# Side-chain preferences of an antibody Fv against a zinc-binding protein

The target was a zinc-binding protein, possibly represented by a single domain. Its site was a largely helical surface mixing nonpolar and charged side chains.

Target sequence: MTTRSNLPLVYSCSGCSSAAQLANHLALRLDRAGLAEMSCIAGIGGDVPALVATARKAARAGRPVLAIDGCALACARACLHQRGLAPTEHVQLAEDGVRKSYHADFDPAQADRLYDRLAHRIAQLGPVSPEPSSVPGAPTRRTAPG

Starting antibody Fv: VH: QVQLQESGPGLVKPSETLSLTCTVSGFSVSKGIWHWVRQAPGKGLEWLGVILGNGQTAYNTPFTSRLTISVDTSKNQFSLKLSSVTAADTAVYYCARSEPENGFHWGQGTLVTVSS VL: EIVLTQSPDFQSVTPKEKVTITCRASQSILASLHWYQQKPDQSPKLLIKHASELASGIPSRFSGSGSGTDFTLTINSLEAEDAATYYCQQKYKLQVTFGQGTKLEIK

Structure prediction before any mutation:
């Protein structure tokens, strides 16, 4: 997975509410689209050394970190804050019109609109293209011969 | 208001490289998601590839060996190069912006004919 | 790859009649389906976004429905100006795909 090390990191809250499920859905879609690398919020909250180290390395390197929370409790951001970290971008879905319902699924049309919005946001956040190299992973764009 | 305009040669010889540029006005190319789509005469729409404002690309599988999409932020443009063209590459080529919470905003399209 | 299959490929229609065009996705795309109208020598024009939302400036005789894999574009009371080719598009993935198109002609 070293080819994705220059993508933004994304974390989502978790839980059974429709808003928490939507936050997770959005993070997964960004990861599967190749727009971000999703990492484990449970590892941040549980102080798991390897997963916390990933977030700390990202912060030191200026790698963007997106946290998606379903509601104002902002659990994903709180997990990062407890490790002395802050996301580069924080999305609270309640501010985007998402209403929390327990034991229910999210609205598919709302999910698609929010994904589209986040994809455009993420497209601006990626690190400036890394220096060309013959050893590490593929570039974010194809090089054209002169 | 965002405007997209394709430009480039209308005639390309077989085996050569088709090169097109999309000039973007009213929006920064570094902040968008930019597509190339083509349409052979009398045929449907065929997606070629995408470039993000951050330089990241994805190409339609049949074109991965021949297609390069690039961005020039200083000119506010993005470009397409398709190598080793044949008559099958004759089409109207569209540039497009994927709009947030919307569909595509399309350029006017430009016909490229591949002929000796 | 997400394949979109439209039906029918072609339809000849009397004005004022109702027209139904379908688009079936090879996997669920939630509501991430858009419909376009294309007239000869023109760029595609957005009609319906997110399966069911009418795009700005589009007459109310156009409507869309569906979610998941099965989607429908409906034109109530066809007008002569609606003769065109219609395409569905998915934006569920970054790699966008289009249906093969449905051509409508006036009888």
């Amino acid at each position: 997975m070293t080819t994705r090390s220059n993508l933004p990191l994304v974390y989502s809250c978790s839980g059974c509410s429709s808003a928490a499920q939507l936050a997770n859905h959005l993070a997964l879609r960004l990861d599967r689209a190749g727009l971000a690398e999703m990492s484990c919020i449970a590892g941040i909250g549980g102080d798991v050394p390897a997963l916390v180290a990933t977030a700390r390395k990202a912060a030191r390197a200026g790698r963007p970190v997106l946290a998606i929370d379903g509601c104002a409790l902002a659990c994903a951001r709180a997990c990062l804050h407890q490790r002395g970290l802050a996301p580069t971008e924080h999305v609270q879905l309640a501010e985007d019109g998402v209403r929390k319902s327990y034991h229910a699924d999210f609205d598919p049309a709302q999910a698609d609109r929010l994904y589209d919005r986040l994809a455009h946001r993420i497209a601006q956040l990626g690190p400036v293209s890394p220096e060309p190299s013959s050893v590490p992973g593929a570039p974010t764009r194809r090089t054209a011969p002169g | 208001q965002v405007q997209l305009q394709e430009s480039g040669p209308g005639l390309v010889k077989p085996s050569e490289t088709l090169s097109l540029t999309c000039t973007v006005s009213g929006f920064s190319v570094s902040k968008g998601i930019w597509h190339w789509v083509r349409q052979a005469p009398g045929k449907g729409l065929e997606w070629l590839g995408v470039i993000l404002g951050n330089g990241q690309t994805a190409y339609n599988t049949p074109f991965t060996s021949r297609l390069t999409i690039s961005v020039d932020t200083s000119k506010n443009q993005f470009s397409l190069k398709l190598s080793s063209v044949t008559a099958a590459d004759t089409a109207v080529y569209y540039c497009a912006r994927s709009e947030p919470e919307n569909g595509f905003h399309w350029g006017q399209g430009t016909l490229v004919t591949v002929s000796s | 790859e997400i394949v979109l299959t439209q039906s029918p490929d072609f339809q000849s229609v009397t004005p004022k009649e109702k027209v139904t065009i379908t688009c079936r996705a090879s996997q669920s795309i939630l509501a991430s389906l858009h419909w376009y109208q294309q007239k000869p020598d023109q760029s595609p024009k957005l009609l319906i976004k997110h399966a069911s939302e009418l795009a700005s400036g589009i007459p109310s005789r156009f409507s869309g429905s569906g979610s998941g894999t099965d989607f429908t574009l409906t034109i109530n009371s066809l007008e002569a100006e609606d003769a065109a080719t219609y395409y569905c598009q998915q934006k569920y993935k970054l790699q966008v795909t289009f249906g093969q198109g449905t051509k409508l002609e006036i009888k």

All structures and binding outcomes came from prediction, not measurement. Numbering is sequential along each chain; antibody residues are marked heavy-chain or light-chain, and all others belong to the target.

Initially, the heavy chain covered Leu35, Ala119, His120 and Ala123, while the light chain met Arg29, Pro108, Asp112 and Arg113. Each step was made from, and compared with, the best design so far.

## Step 1. Heavy-chain 33 and 54

Phenylalanine was put in place of heavy-chain Ile33, which touched Ala119, His120 and Ala123, and lysine in place of heavy-chain Asn54, whose backbone hydrogen-bonded to that of Ala123. The pair was predicted to boost binding and was kept.

The ring met the same partners, perhaps covering them more fully. The lysine made only glancing contacts, but heavy-chain Lys31 gained a backbone hydrogen bond to Gln124.

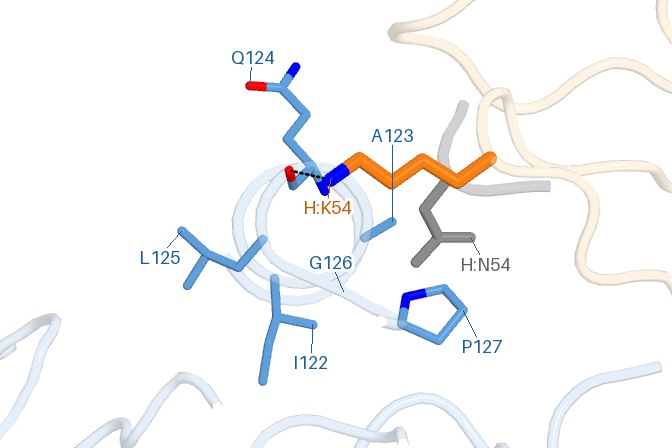
Lysine (orange) in place of heavy-chain Asn54 (gray), with target residues Ile122 to Pro127 (blue). These views use one predicted model apiece and draw its polar contacts as dashes; some don't hold up in repeat predictions, and the text doesn't count them.

## Step 2. Heavy-chain 101 and light-chain 30

Glutamine went in place of heavy-chain Glu101, which touched Arg113 and Asp116 and salt-bridged Arg117, and histidine in place of light-chain Leu30, which touched Pro108. The result was computed to be strongly unfavorable.

No reliable complex emerged. Neutralizing the partner of Arg117 was a plausible cause.

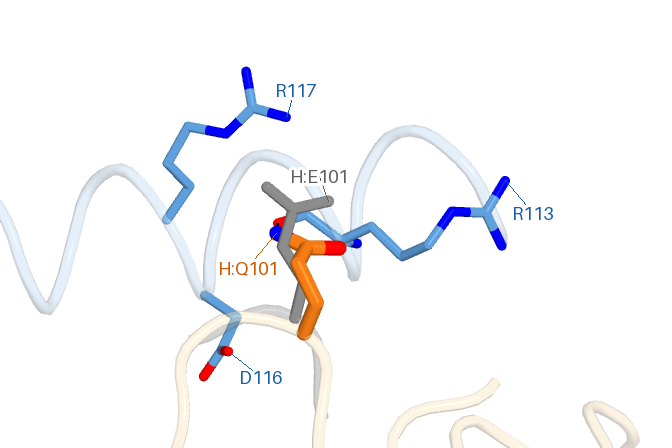
Glutamine in place of heavy-chain Glu101, with Arg113, Asp116 and Arg117.

## Step 3. Heavy-chain 100 and light-chain 29

Histidine was tried in place of heavy-chain Pro100, which rested against His120, and tyrosine in place of light-chain Ile29, which grazed Asp112. Together they were predicted to diminish binding greatly.

The binding geometry became uncertain; either larger residue may have distorted its loop.

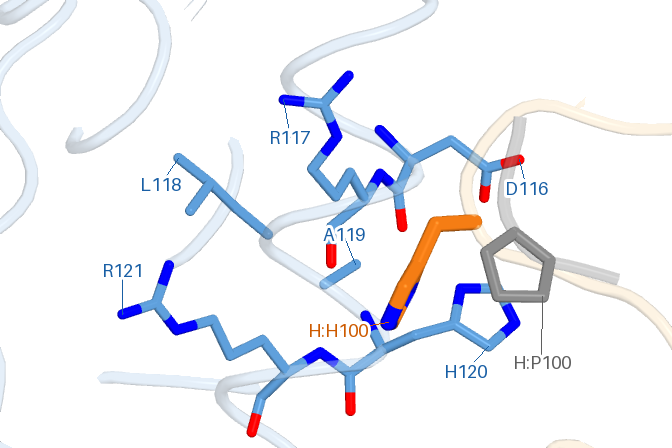
Histidine in place of heavy-chain Pro100, overlaid on the earlier pose, with Asp116 to Arg121.

## Step 4. Heavy-chain 100 and light-chain 30

This step put glutamine in place of heavy-chain Pro100 and arginine in place of light-chain Leu30, the neighbors of His120 and Pro108 respectively. It was computed to be highly unfavorable.

Again the antibody could not be placed reliably, suggesting that proline's rigidity helped shape its loop.

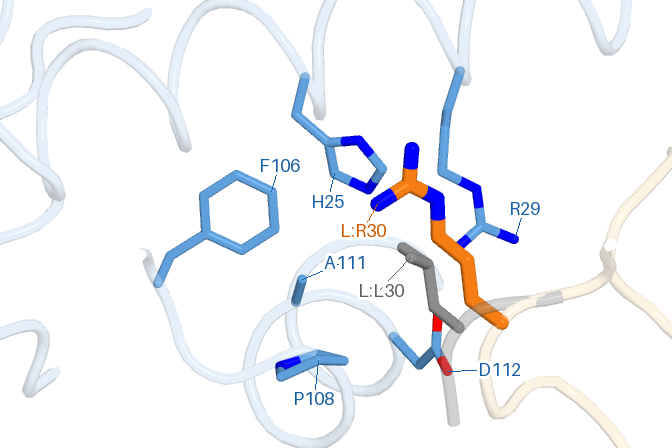
Arginine in place of light-chain Leu30, with His25, Arg29, Phe106 and Pro108.

## Step 5. Heavy-chain 33 and 99

Isoleucine returned in place of heavy-chain Phe33, which covered Ala119, His120 and Ala123, with serine in place of heavy-chain Glu99, which brushed Asp116 and His120. The edits were predicted to diminish binding.

Isoleucine kept the same partners, serine had no persistent contact, and heavy-chain Glu101 lost its backbone hydrogen bond to Asp116. Thinner packing or a disturbed loop could have been responsible.

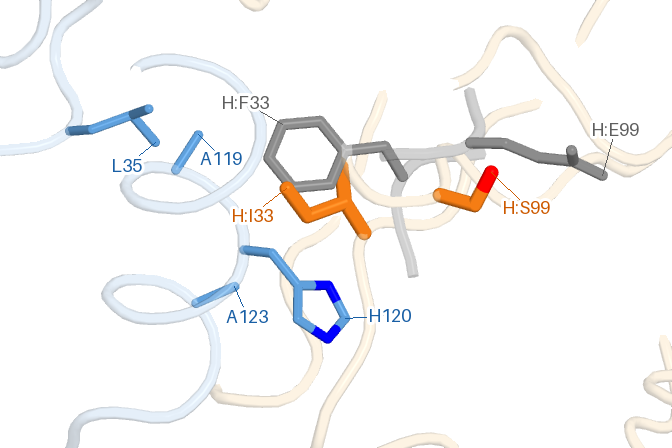
Isoleucine and serine in place of heavy-chain Phe33 and Glu99, with Leu35, Ala119, His120 and Ala123.

## Step 6. Heavy-chain 56 and light-chain 30

Arginine was tried in place of heavy-chain Gln56, which hydrogen-bonded to the Gly34 backbone, and tyrosine in place of light-chain Leu30, beside Pro108. Computed to be favorable, the pair was carried forward.

Arginine, a long hydrogen-bond donor, reached the backbones of both Ala33 and Gly34. Tyrosine lay against His25 and Phe106, an aromatic patch that probably suited its ring. Heavy-chain Phe33 also gained contact with Leu35.

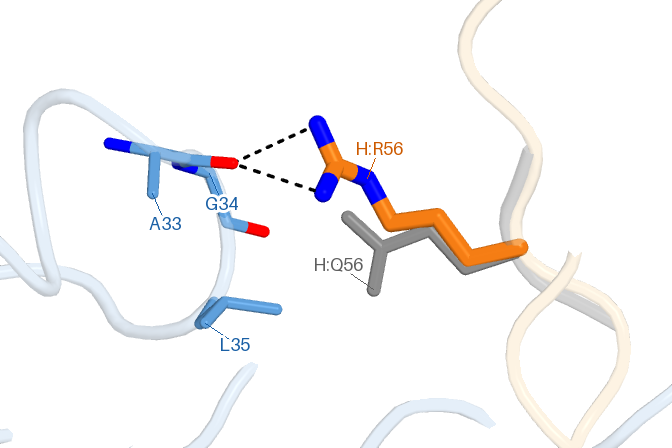
Arginine in place of heavy-chain Gln56, the old binder overlaid on the new pose, with Ala33, Gly34 and Leu35.

## Step 7. Heavy-chain 33 and light-chain 30

Isoleucine went in place of heavy-chain Phe33, which spanned Leu35, Ala119, His120 and Ala123, and leucine in place of light-chain Tyr30, which touched His25 and Phe106. This double reversion was predicted to diminish binding.

The antibody shifted, isoleucine retained only His120 and Ala123, and leucine merely skimmed the target. The smaller aliphatic groups apparently lacked the rings' reach.

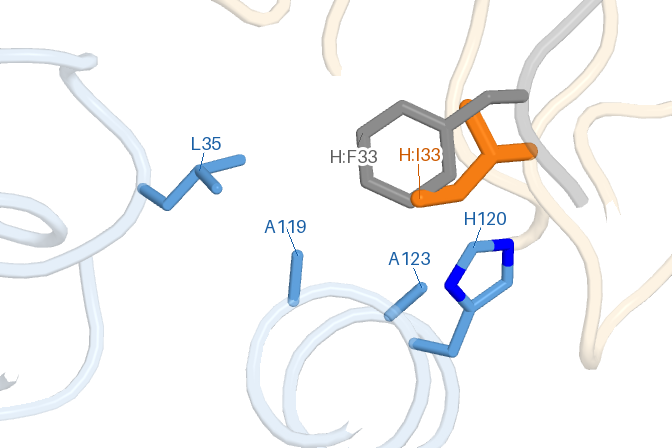
Isoleucine in place of heavy-chain Phe33, with Leu35, Ala119, His120 and Ala123.

## Step 8. Heavy-chain 54 and light-chain 30

Serine was put in place of heavy-chain Lys54, by then contacting Gln124 and the Ser129 backbone, and threonine in place of light-chain Tyr30, against His25 and Phe106. The combination was computed to be very unfavorable.

In a shifted pose, serine formed a backbone hydrogen bond with Ala123, while threonine made only faint contacts. Heavy-chain Ser98 lost its bond to His120, so the shorter side chains may have unsettled the wider interface.

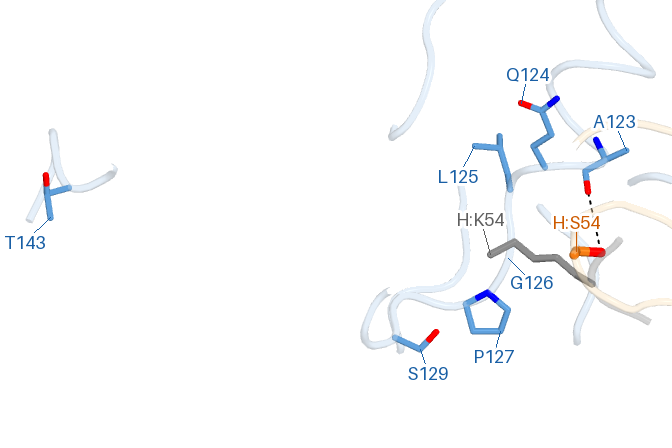
Serine in place of heavy-chain Lys54, with Ala123, Gln124 and Ser129.

## Step 9. Light-chain 31 and 92

The edits were tryptophan in place of light-chain Ala31, which touched Pro108 and Ala109, and glutamine in place of light-chain Tyr92, which lay against Arg29 and bonded to it through the backbone. Predicted binding was essentially unchanged, and neither edit was kept.

The antibody moved: tryptophan met Phe106, Pro108 and Asp112, and glutamine hydrogen-bonded to Arg29 and Tyr115. Heavy-chain losses at Leu35, Ala119 and Gln124 may have offset these gains.

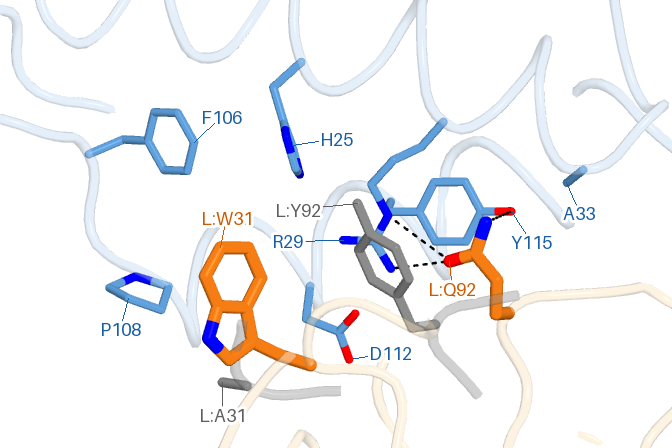
Tryptophan and glutamine in place of light-chain Ala31 and Tyr92, with Arg29, Phe106, Pro108, Asp112 and Tyr115.

## Step 10. Heavy-chain 33 and light-chain 92

Leucine went in place of heavy-chain Phe33, which bridged Leu35 and the His120 helix, and aspartate in place of light-chain Tyr92, beside Arg29. Binding was predicted to diminish sharply.

Aspartate formed a salt bridge with Arg29, but the pose changed, leucine held only His120, and light-chain Tyr30 left Phe106. The new charge pair seemingly could not replace the lost packing.

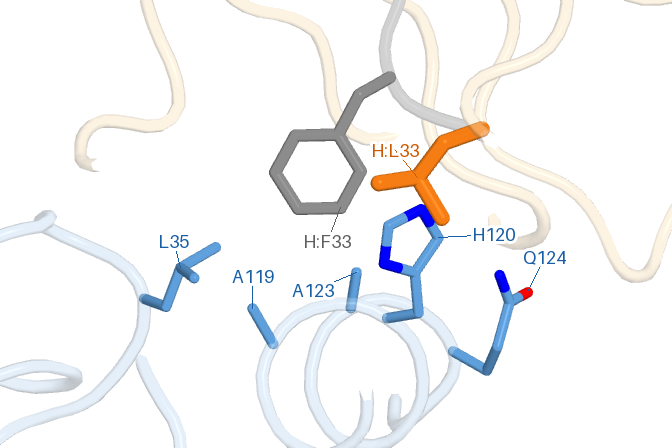
Leucine in place of heavy-chain Phe33, with Leu35, Ala119, His120 and Ala123.

## Step 11. Heavy-chain 54 and light-chain 92

Threonine was tried in place of heavy-chain Lys54, which contacted Gln124 and Ser129, and glycine in place of light-chain Tyr92, against Arg29. These edits were computed to be strongly unfavorable.

Threonine scarcely reached Ala123, and the glycine backbone bonded to Tyr115. As the antibody shifted, light-chain Tyr30 traded Phe106 for Arg29, possibly moving toward the space the missing ring had left.

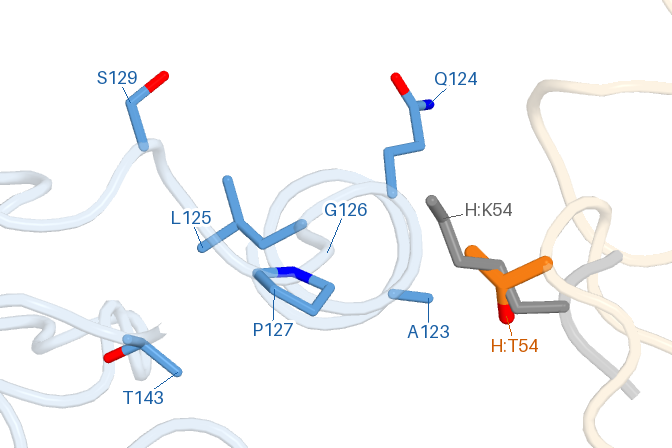
Threonine in place of heavy-chain Lys54, with Ala123, Gln124 and Ser129.

## Step 12. Heavy-chain 52 and 104

Isoleucine went in place of heavy-chain Leu52, which touched Ala123, and tryptophan in place of heavy-chain Phe104, which had no persistent target contact. The pair was predicted to boost binding and was retained.

Isoleucine only brushed Leu35 and Ala123, tryptophan made no lasting contact, and heavy-chain Lys54 lost its packing against Gln124. The contacts did not explain the gain.

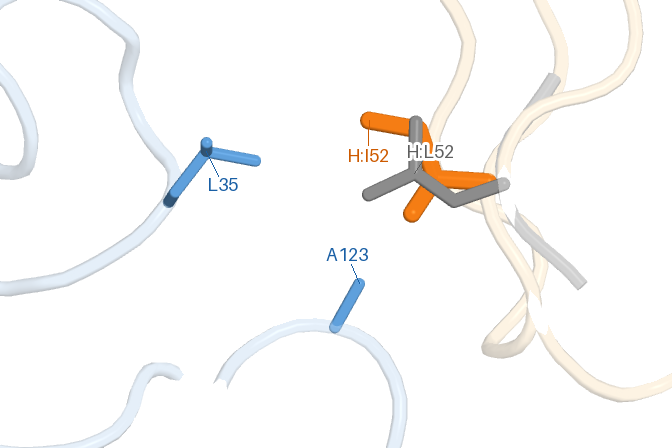
Isoleucine in place of heavy-chain Leu52, with Leu35 and Ala123.

## Step 13. Heavy-chain 33 and light-chain 91

This step put arginine in place of heavy-chain Phe33, over Leu35, Ala119, His120 and Ala123, and glutamine in place of light-chain Lys91, whose backbone bonded to Arg29. It was computed to be highly unfavorable.

No dependable arrangement was found. Burying a charge on a largely nonpolar patch was one likely cost.

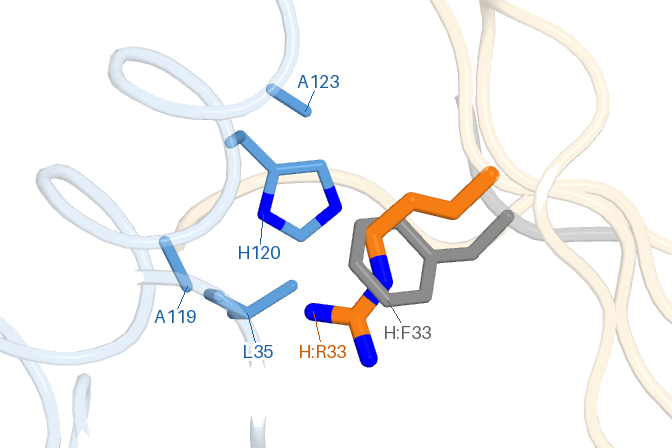
Arginine in place of heavy-chain Phe33, with Leu35, Ala119, His120 and Ala123.

## Step 14. Light-chain 50 and 94

Asparagine was put in place of light-chain His50, which hydrogen-bonded to Asp112 and lay against it and Arg113, and methionine in place of light-chain Leu94, which grazed Ala33. They were predicted to diminish binding greatly.

Methionine settled against Ala33 and Leu35, but the antibody moved and asparagine made only marginal contacts. Losing histidine's hydrogen bond and packing probably outweighed the added nonpolar contact.

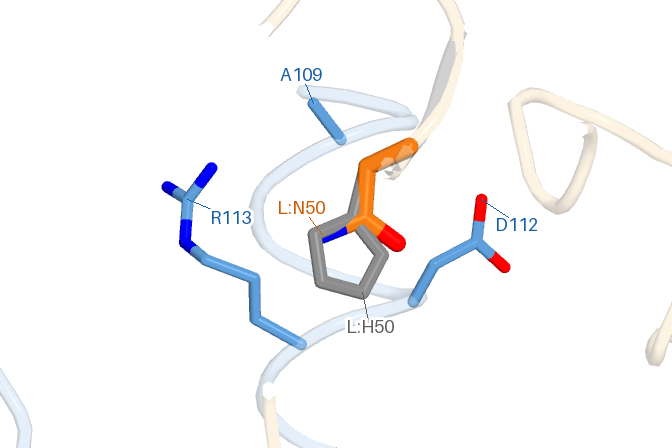
Asparagine in place of light-chain His50, the old binder overlaid on the new pose, with Ala109, Asp112 and Arg113.

## Step 15. Light-chain 31 and 50

Threonine in place of light-chain Ala31, which touched Pro108 and Ala109, accompanied asparagine in place of light-chain His50, the partner of Asp112 and Arg113. The outcome was computed to be very unfavorable.

The complex could not be modelled with confidence. This again implicated the histidine's removal, although branched threonine might also have crowded the helix.

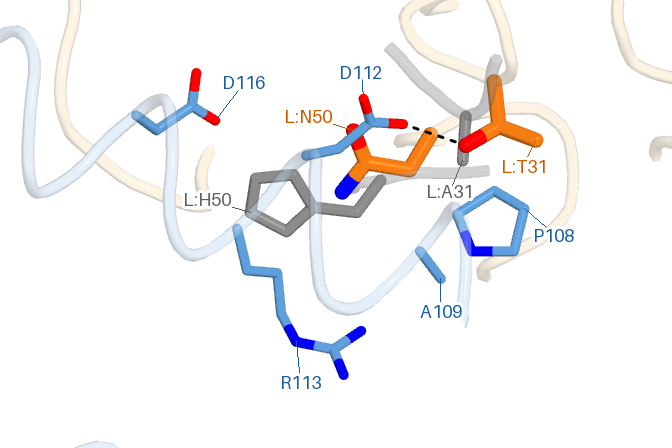
Threonine and asparagine in place of light-chain Ala31 and His50, with Pro108, Ala109, Asp112 and Arg113.

## Step 16. Light-chain 30 and 94

Tryptophan was tried in place of light-chain Tyr30, against His25 and Phe106, and phenylalanine in place of light-chain Leu94, which brushed Ala33. Binding was predicted to diminish.

Tryptophan kept the same partners and phenylalanine hardly engaged. The extra bulk may have caused the accompanying shift, in which heavy-chain Phe33 lost Leu35.

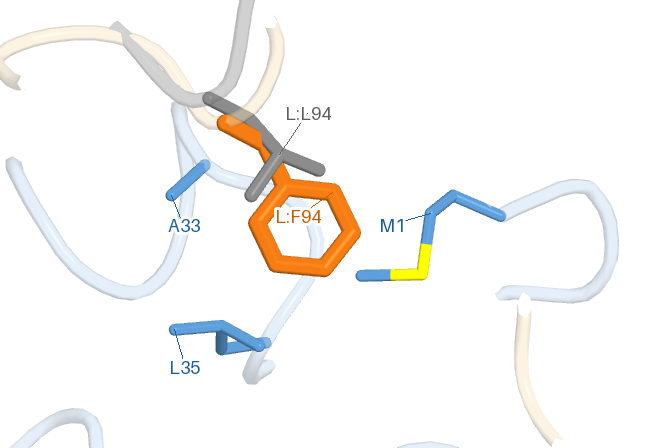
Phenylalanine in place of light-chain Leu94, with Ala33 and Leu35.

## Step 17. Heavy-chain 101 and light-chain 92

Valine went in place of heavy-chain Glu101, which bonded to Asp116 and salt-bridged Arg117, and aspartate in place of light-chain Tyr92, beside Arg29. The pair was computed to be strongly unfavorable.

No trustworthy pose resulted. As in step 2, losing the charge opposite Arg117 may have mattered, here alongside removal of the ring against Arg29.

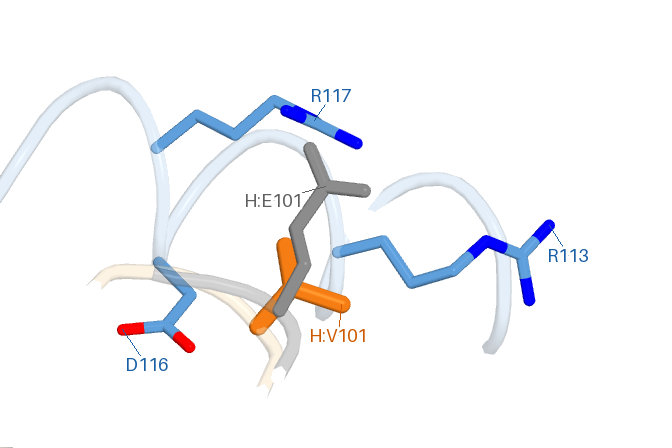
Valine in place of heavy-chain Glu101, with Arg113, Asp116 and Arg117.

## The resulting design and the target's preferences

The best design came from step 12 and was predicted to bind far better than the start, with a confidently modelled interface. It carried heavy-chain Phe33, Ile52, Lys54, Arg56 and Trp104, and light-chain Tyr30.

Final sequence: VH: QVQLQESGPGLVKPSETLSLTCTVSGFSVSKGFWHWVRQAPGKGLEWLGVIIGKGRTAYNTPFTSRLTISVDTSKNQFSLKLSSVTAADTAVYYCARSEPENGWHWGQGTLVTVSS VL: EIVLTQSPDFQSVTPKEKVTITCRASQSIYASLHWYQQKPDQSPKLLIKHASELASGIPSRFSGSGSGTDFTLTINSLEAEDAATYYCQQKYKLQVTFGQGTKLEIK

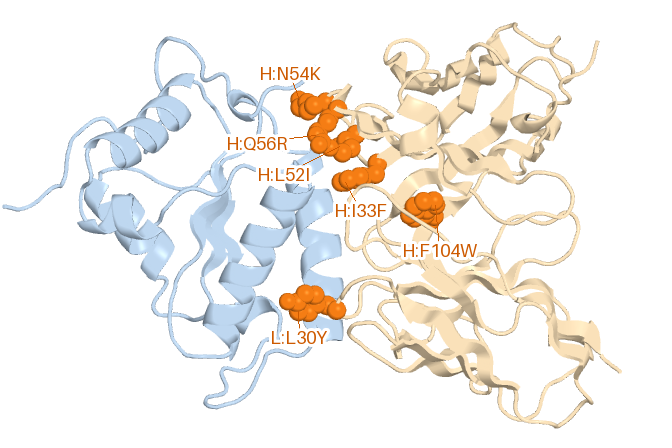
The final complex, with the target pale blue, the binder pale orange and side chains differing from the start as orange spheres.

Because edits always came in pairs, individual preferences remain inferences. The predictions favored aromatic rings at separate patches: heavy-chain Phe33 over Leu35 and the His120 helix, light-chain Tyr30 against His25 and Phe106, and light-chain Tyr92 against Arg29, although glutamine was tolerated there in one pairing.

Along the charged helix, they favored keeping acidic heavy-chain Glu101 opposite Arg117, rigid heavy-chain Pro100 beside His120, and hydrogen-bonding light-chain His50 at Asp112. At the edge, they favored long basic residues at heavy-chain 54 and 56, the latter reaching the Gly34 backbone. Heavy-chain Ile52 and Trp104 were favored together for unclear reasons.

The predictions disfavored pairs that put aliphatic or charged residues at heavy-chain 33, shortened heavy-chain 54, neutralized heavy-chain 101, or enlarged light-chain 30 and 94 together. Overall, they did not reward new contacts gained by shifting the antibody off its established ones.